Student: Which surface of the target does this antibody Fv cover?

Tutor: A patch of helix, loop and strands on the C-terminal domain of Tistrella ribosomal protein L7/L12. All structures and binding outcomes here are computed, not measured.

Student: The target is: MPMIPHHDATTRGLICPTCGWSVVSTALPAVLTDDRPWRLFAAGFPTTDRDRLKALAEVRGSNLVEAAKLVRAMGTGPDTLVFEGRASELVQRMARLRAAGITVATDPGFPHDTPAALAAARRVRVAL

The starting binder is: VH: DVQLQESGPSLVKPSQTLSLTCSVTGDSLYNGLWSWIRKFPGNRLEYMGFVQYRGTKYYNPSLKSRISITRDTSKNQYYLDLNSVTTEDTATYYCANLAEGYWGQGTLVTVSA VL: DIVLTQSPATLSVTPGNSVSLSCRASQSISDELHWYQQKSHESPRLLIKYASELESGIPSRFSGSGSGTDFTLSINSVETEDFGMYFCQQSNSEPYTFGGGTKLEIK

Predicted complex (target, then binder):
């Protein structure tokens, strides 16, 4: 769920309407404002690995059958595009794939590959 | 609407290097195996190799160290260099992305003195 | 290298009749077999992927079947635009390989 704009007499920013978490406008973490189309690449794995297949399907927004078809075309290196989107979306998807043991890469290099950026991105996602 | 277009010389002398360019429009090189395939007289097709966006490459062992496939992502192009050609390298050369069914129109390269 | 053997080499058919083209692999390639059509002076056109999946935009008179080592491309009610060369291609093992082709010609 998206953070929503928040204004009062002295501040501007984003607020989570459910949990009350907020970010003041000029102090927003860079990961939340970087809207460049970042690209996430992944390495293949055996299609019998259900945990990795589930992770890939989640990242792509697809079912397991479509994810398995993609994996059949993947090589052993992180050379297959699996997601393109803004920095806050990519950092979360990167974390999900890594947690499943999938080797990933970005191109160009991703400046928001930090625990702080992931934490910031997750706060927005949880509020939704 | 994706298009692949081969360009380069149509005549190459024996022992020289055959160099071809594939220009890709309507899609980016970010995903897929950007391949070179050739068709010999007599309708025999040979898969030569590929390059991927991040630089990973594969070459058919039949071509050994004679082949190089590279790419320039800023120009959305990829390239074939085939060294030390002989008349046996005379063929129609295609650039292709087989998984997507994309093929160039093909370019006939004749290797002759 | 996996050898793909296509038969027959040439198939003559009257438009309206149905035909089947064979492709046999030298070892199991599961369902990793694809079919292409190539008309004179044109590039190959993908018809069938993964043995039986019809490519978008290809007429439904084309169909594919088989797995393992034996594969068939079927054309129901051949039309005049269908004449040309047909190739099978495997993606199971590198190097990818093509069959020698079947020429479909008017009888």
């Amino acid at each position: 769920m998206p953070m929503i704009p928040h204004h009062d007499a002295t501040t501007r920013g984003l607020i989570c309407p459910t949990c009350g978490w907020s970010v003041v406008s000029t102090a927003l973490p860079a990961v939340l404002t970087d809207d460049r189309p970042w690209r996430l690449f992944a390495a293949g794995f055996p299609t019998t690995d259900r945990d990795r297949l589930k992770a890939l399907a989640e990242v792509r927004g697809s079912n397991l059958v479509e994810a398995a078809k993609l994996v059949r075309a993947m090589g052993t290196g992180p050379d297959t595009l699996v997601f393109e989107g803004r920095a806050s979306e990519l950092v979360q998807r990167m974390a999900r794939l890594r947690a499943a043991g999938i080797t990933v890469a970005t191109d160009p290099g991703f400046p928001h590959d930090t625990p702080a950026a992931l934490a910031a991105a997750r706060r927005v996602r949880v509020a939704l | 609407d994706v298009q692949l277009q081969e360009s380069g010389p149509s005549l190459v002398k024996p022992s020289q290097t055959l160099s071809l360019t594939c220009s890709v429009t309507g899609d980016s090189l970010y995903n897929g195996l950007w391949s070179w395939i050739r068709k010999f007289p007599g309708n025999r097709l040979e898969y030569m190799g590929f390059v991927q966006y991040r630089g990973t490459k594969y070459y058919n062992p039949s071509l050994k160290s004679r082949i190089s496939i590279t790419r320039d992502t800023s120009k959305n192009q990829y390239y074939l260099d085939l060294n030390s050609v002989t008349t046996e390298d005379t063929a129609t050369y295609y650039c292709a992305n087989l998984a997507e069914g994309y093929w160039g129109q093909g370019t006939l390269v004749t290797v002759s003195a | 290298d996996i050898v793909l053997t296509q038969s027959p080499a040439t198939l003559s058919v009257t438009p309206g009749n149905s035909v089947s083209l064979s492709c046999r692999a030298s070892q199991s390639i599961s369902d990793e077999l694809h079919w292409y059509q190539q008309k004179s002076h044109e590039s190959p056109r993908l018809l069938i992927k993964y043995a039986s999946e019809l490519e978008s935009g290809i007429p439904s008179r084309f169909s594919g079947s088989g797995s393992g080592t034996d594969f068939t491309l079927s054309i129901n009610s051949v039309e005049t635009e269908d004449f040309g060369m047909y190739f099978c291609q495997q993606s199971n093992s590198e190097p990818y390989t093509f069959g020698g082709g079947t020429k479909l010609e008017i009888k």

Numbering is sequential along each chain; residues marked VH or VL are the binder's, and the rest are the target's. VH Thr56, in CDR-H2, hydrogen-bonds to Asp79. Could Thr56Ser cost some grip?

Tutor: No, the predicted grip tightens greatly, making this the incumbent. Serine rests against Asp79 without that bond, while VH Gln52 gains one to Asp79's backbone. Removing threonine's branch may let the loop settle.

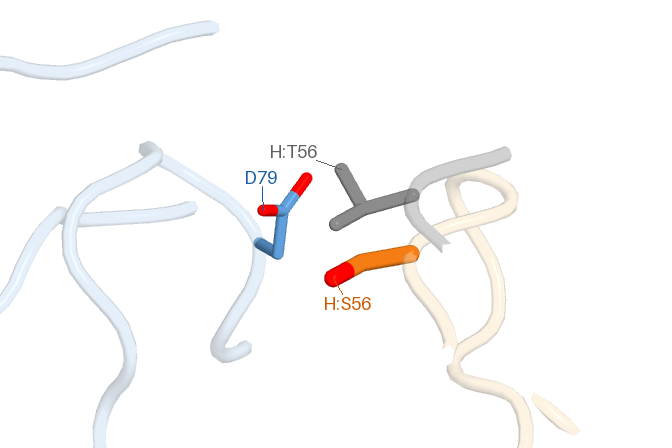
VH Thr56Ser beside Asp79, with the old side chain gray, the new orange and target residues blue. The close-ups each come from a single predicted structure, whose polar contacts are dashed; some don't hold up in repeat predictions, and the text doesn't count them.

Student: VH Leu33 (CDR-H1) lacks a stable contact, VH Gln52 (CDR-H2) bonds to Asp79, and VL Tyr50 (CDR-L2) touches Lys69. What is the net effect of VH Leu33Lys, VH Gln52Arg and VL Tyr50Glu?

Tutor: A net gain in modelled binding, so all three carry forward. Both new VH side chains hydrogen-bond to Ala73's backbone, and the glutamate pairs with Lys69, though near Glu66. This candidate alone cannot apportion credit.

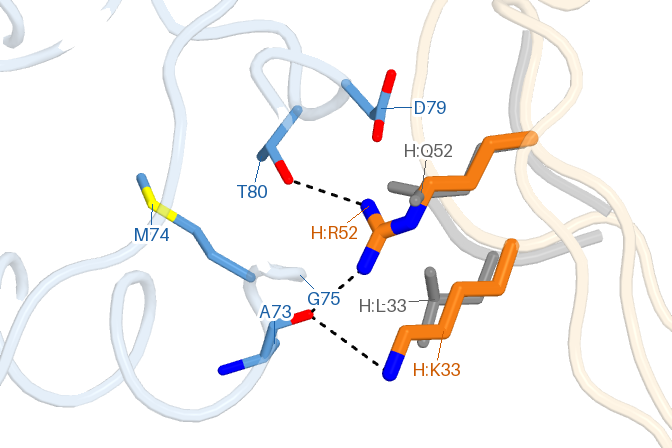
VH Gln52Arg and Leu33Lys with Ala73, Asp79 and Thr80.

Student: Could reverting with VL Glu50Tyr, giving up that Lys69 salt bridge, boost affinity?

Tutor: Yes, a boost is predicted, and this becomes the incumbent. Tyrosine lies against Lys69, which regains a salt bridge to VL Glu53 and loses one to VL Asp31. Less repulsion from Glu66 may help. The previous gain evidently comes from the VH pair.

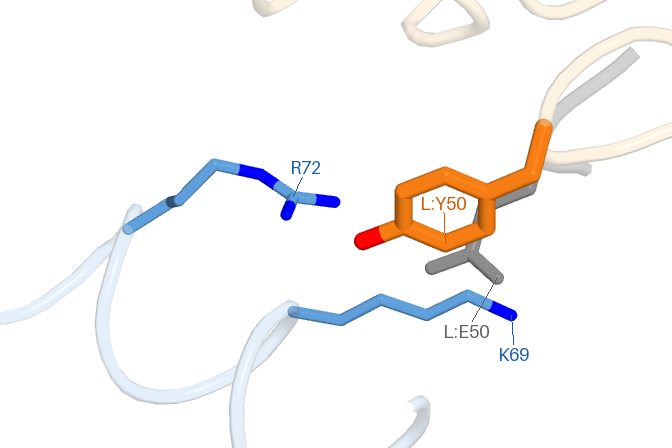
VL Glu50Tyr with Lys69 and Arg72.

Student: VH Tyr30 (CDR-H1) hydrogen-bonds to Arg39, VH Ser56 touches Asp79, and VL Glu32 (CDR-L1) pairs with Arg72. Would a candidate with VH Tyr30Phe, VH Ser56Glu and VL Glu32Asp beat the incumbent?

Tutor: Probably not; they are predicted to be about even, so the incumbent stays. Phenylalanine still touches Arg39, and aspartate pairs with Arg72. Glutamate seems tolerated here despite Asp79's like charge.

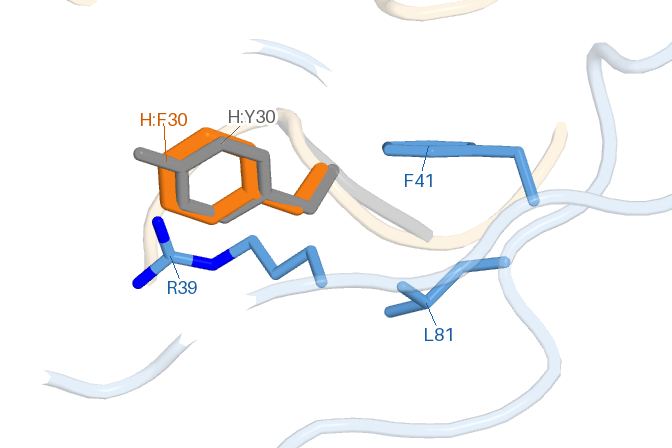
VH Tyr30Phe with Arg39, Phe41 and Leu81.

Student: VH Tyr30 meets Arg39, VH Arg52 bonds to Ala73 and Thr80, and VH Tyr53 (CDR-H2) lies against Phe41 and Asp107. What would you expect from Tyr30Leu, Arg52Lys and Tyr53His together?

Tutor: Much weaker predicted binding. No reliable pose emerges, so contacts cannot tell us which substitution is responsible.

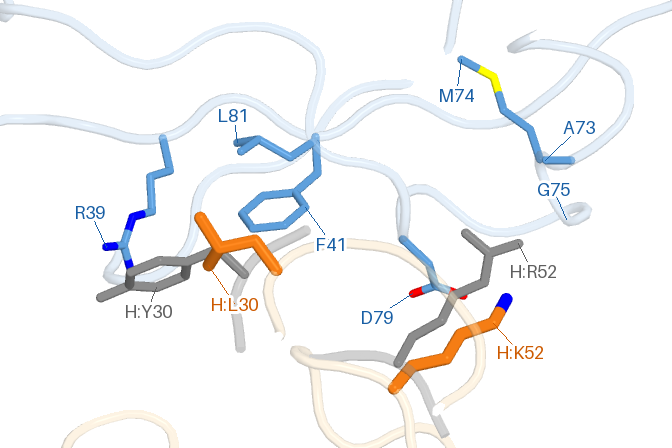
VH Arg52Lys and Tyr30Leu with Arg39, Ala73 and Asp79.

Student: Does VH Tyr30Phe alone, removing the hydroxyl beside Arg39, cost anything?

Tutor: No real cost; computed binding holds, and the incumbent stays. The hydrogen bond goes but the ring still meets Arg39, suggesting that the bond adds little.

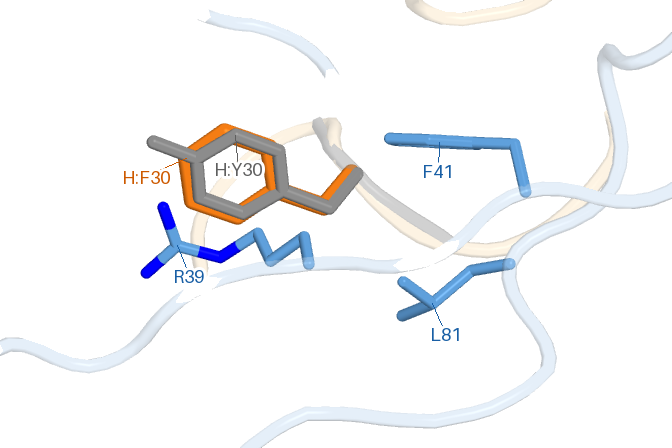
VH Tyr30Phe beside Arg39, Phe41 and Leu81.

Student: VL Glu32 lies along Arg72 and salt-bridges it. Could Glu32Asp alone loosen the grip?

Tutor: No, the modelled grip stays much as before, and the incumbent remains. Aspartate keeps both contacts, so either length of acid apparently reaches.

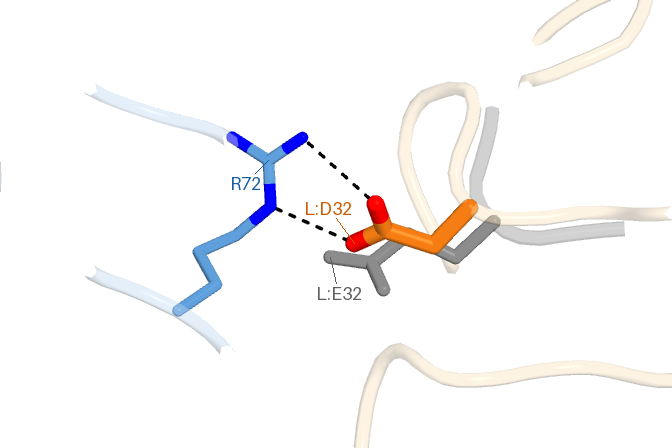
VL Glu32Asp beside Arg72.

Student: VH Asn31 (CDR-H1) grazes Leu81, VH Ser56 touches Asp79, and VL Tyr50 meets Lys69. What is the net effect of VH Asn31Trp, VH Ser56Asn and VL Tyr50Asn?

Tutor: A large predicted loss. Tryptophan reaches Leu70 and Leu81, and VH Asn56 still touches Asp79, but VL Asn50 disengages and VH Lys33 stops resting on Ala73. Those losses may outweigh the added hydrophobic contact, though no single substitution can be blamed.

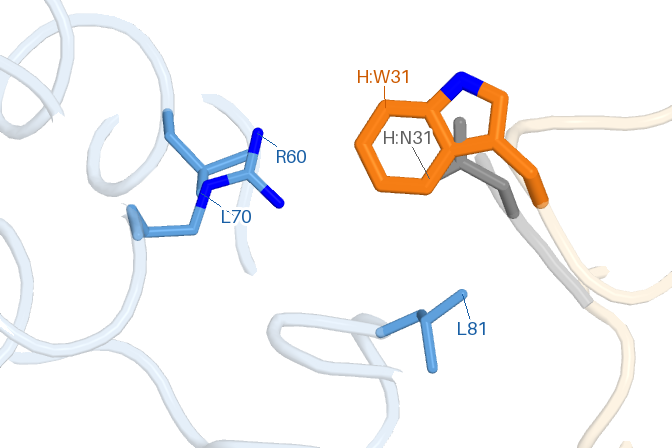
VH Asn31Trp with Arg60, Leu70 and Leu81.

Student: Could VL Tyr50Arg, replacing the ring against Lys69, boost affinity?

Tutor: No, it is expected to reduce binding. Arginine still touches Lys69, but VH Lys33 loses its packing against Ala73. A positive charge probably suits this lysine less than a neutral ring does.

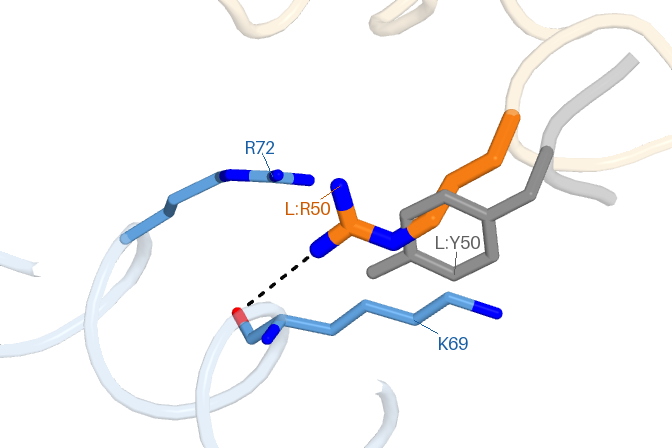
VL Tyr50Arg with Lys69 and Arg72.

Student: VH Ser56 rests against Asp79. If Ser56Gly were built, would it beat the incumbent?

Tutor: Probably not; its predicted binding falls short. Glycine only grazes Asp79, and may also leave the loop too flexible.

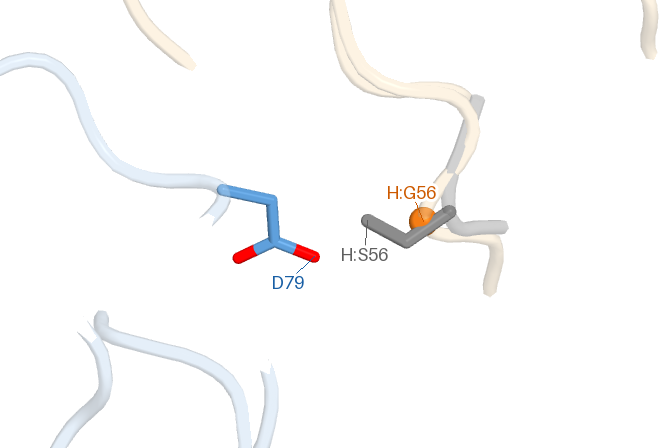
VH Ser56Gly beside Asp79.

Student: VH Arg52 bonds to Ala73 and Thr80 and lies against Asp79. What would you expect Arg52Gly to do?

Tutor: Weaken binding greatly, by the prediction. No dependable pose remains, plausibly because glycine has no side chain to replace those anchoring contacts.

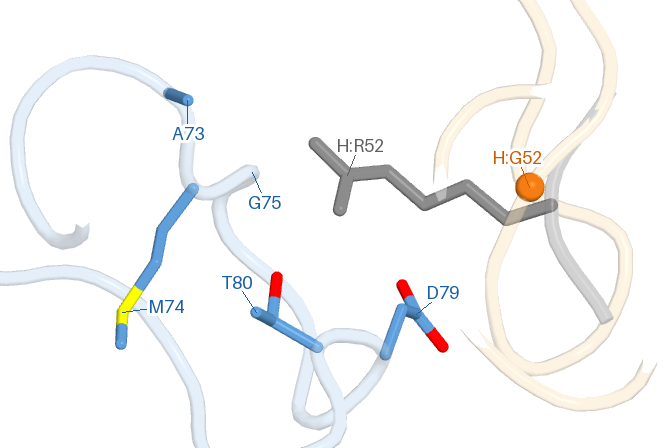
VH Arg52Gly laid onto the incumbent's pose, with Ala73, Asp79 and Thr80.

Student: VH Tyr53 sits against Phe41 and Asp107. Does Tyr53Phe cost anything?

Tutor: No, modelled binding holds about level, and the incumbent stays. Phenylalanine keeps both contacts, so the hydroxyl looks dispensable.

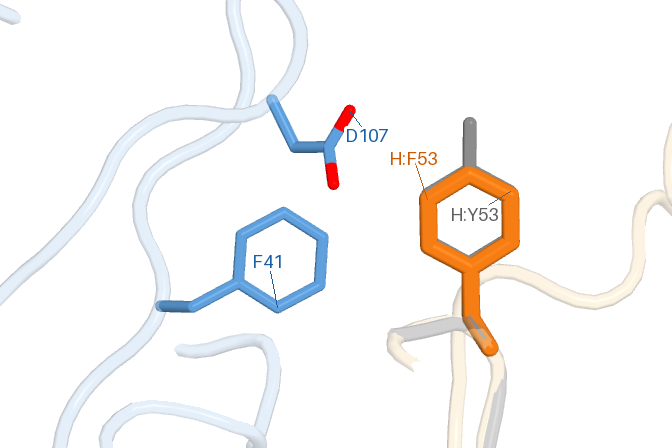
VH Tyr53Phe with Phe41 and Asp107.

Student: VH Lys33 bonds to Ala73, VH Ser56 touches Asp79, and VL Asp31 (CDR-L1) pairs with Arg72. Could VH Lys33Phe, VH Ser56His and VL Asp31Tyr cost some grip?

Tutor: Yes, the predicted grip loosens sharply. Histidine hydrogen-bonds to Asp79, but phenylalanine merely brushes Ala73 and Gly75, and tyrosine finds no lasting partner. VH Arg52 loses its Ala73 bond, and Arg72 pairs with VL Glu53 instead of the CDR-L1 acids. This disruption probably hurts, though the substitutions cannot be separated.

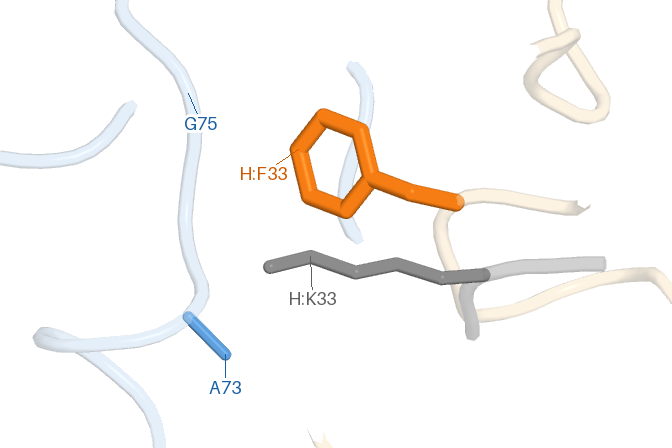
VH Lys33Phe with Ala73 and Gly75.

Student: VH Ser56 still lies against Asp79. What is the net effect of restoring threonine with Ser56Thr?

Tutor: A net loss in computed binding. Threonine regains the Asp79 hydrogen bond, but VH Lys33 loses packing against Ala73. Since the longer glutamate seems tolerated, branching near the backbone is a likelier problem than size.

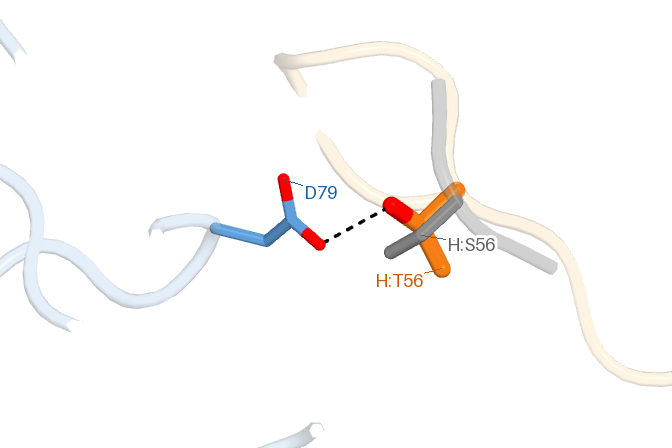
VH Ser56Thr beside Asp79.

Student: Could VH Tyr53Ile, replacing the ring against Phe41 and Asp107, boost affinity?

Tutor: No, predicted binding drops. Isoleucine keeps Phe41 but loses Asp107. As phenylalanine keeps both, a flat ring probably spans them better.

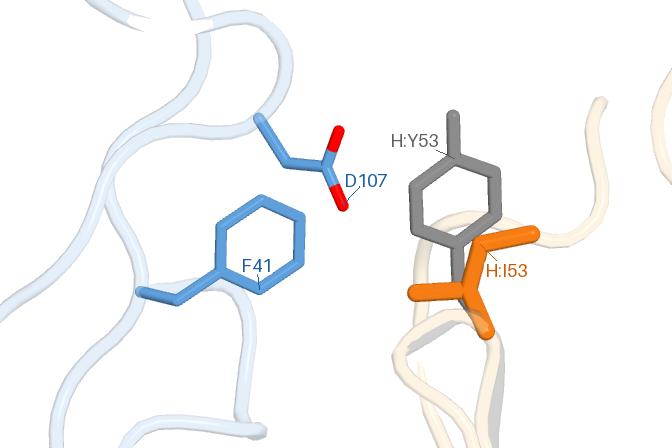
VH Tyr53Ile with Phe41 and Asp107.

Student: VH Arg54 (CDR-H2) salt-bridges Asp79 and Asp107, bonds to Pro78's backbone and touches Phe41. Would an Arg54Tyr candidate beat the incumbent?

Tutor: Probably not; it is predicted to fall far short, with no trustworthy pose. Neutral tyrosine presumably cannot replace a positive group linking two acids.

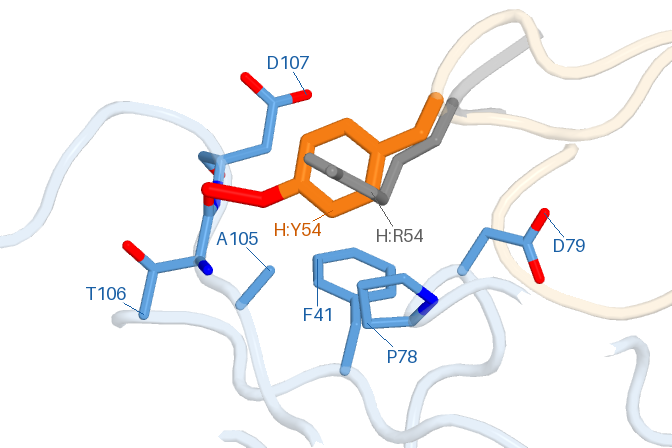
VH Arg54Tyr with Phe41, Pro78, Asp79 and Asp107.

Student: Which design is best overall?

Tutor: The incumbent, carrying VH Leu33Lys, Gln52Arg and Thr56Ser, is predicted to bind far better than the start. Its sequence is: VH: DVQLQESGPSLVKPSQTLSLTCSVTGDSLYNGKWSWIRKFPGNRLEYMGFVRYRGSKYYNPSLKSRISITRDTSKNQYYLDLNSVTTEDTATYYCANLAEGYWGQGTLVTVSA VL: DIVLTQSPATLSVTPGNSVSLSCRASQSISDELHWYQQKSHESPRLLIKYASELESGIPSRFSGSGSGTDFTLSINSVETEDFGMYFCQQSNSEPYTFGGGTKLEIK

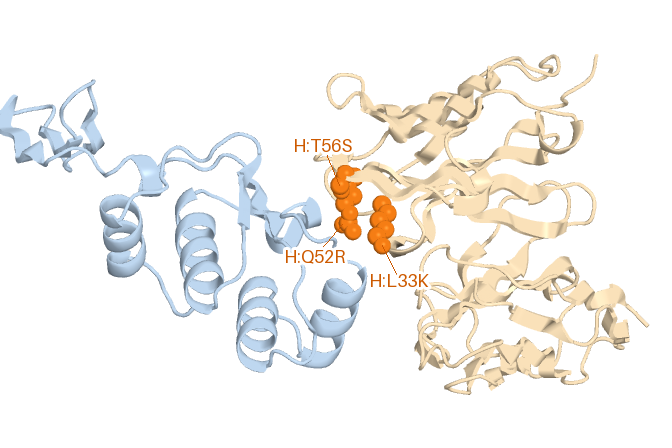
The final complex, target pale blue and binder pale orange, with side chains that differ from the start as orange spheres.

Student: What does this target want from a binder?

Tutor: The predictions favor long, positive hydrogen-bond donors: VH Arg54 between Asp79 and Asp107, and VH Arg52 and Lys33 at Ala73's backbone. Around them they favor an aromatic ring at VH 53, serine at VH 56 and tyrosine at VL 50. Tyrosine or phenylalanine serves at VH 30, and either acid at VL 32, which joins VL Asp31 on Arg72. They disfavor removing either VH arginine, isoleucine at VH 53, threonine or glycine at VH 56, and either charge at VL 50, even when that adds a salt bridge.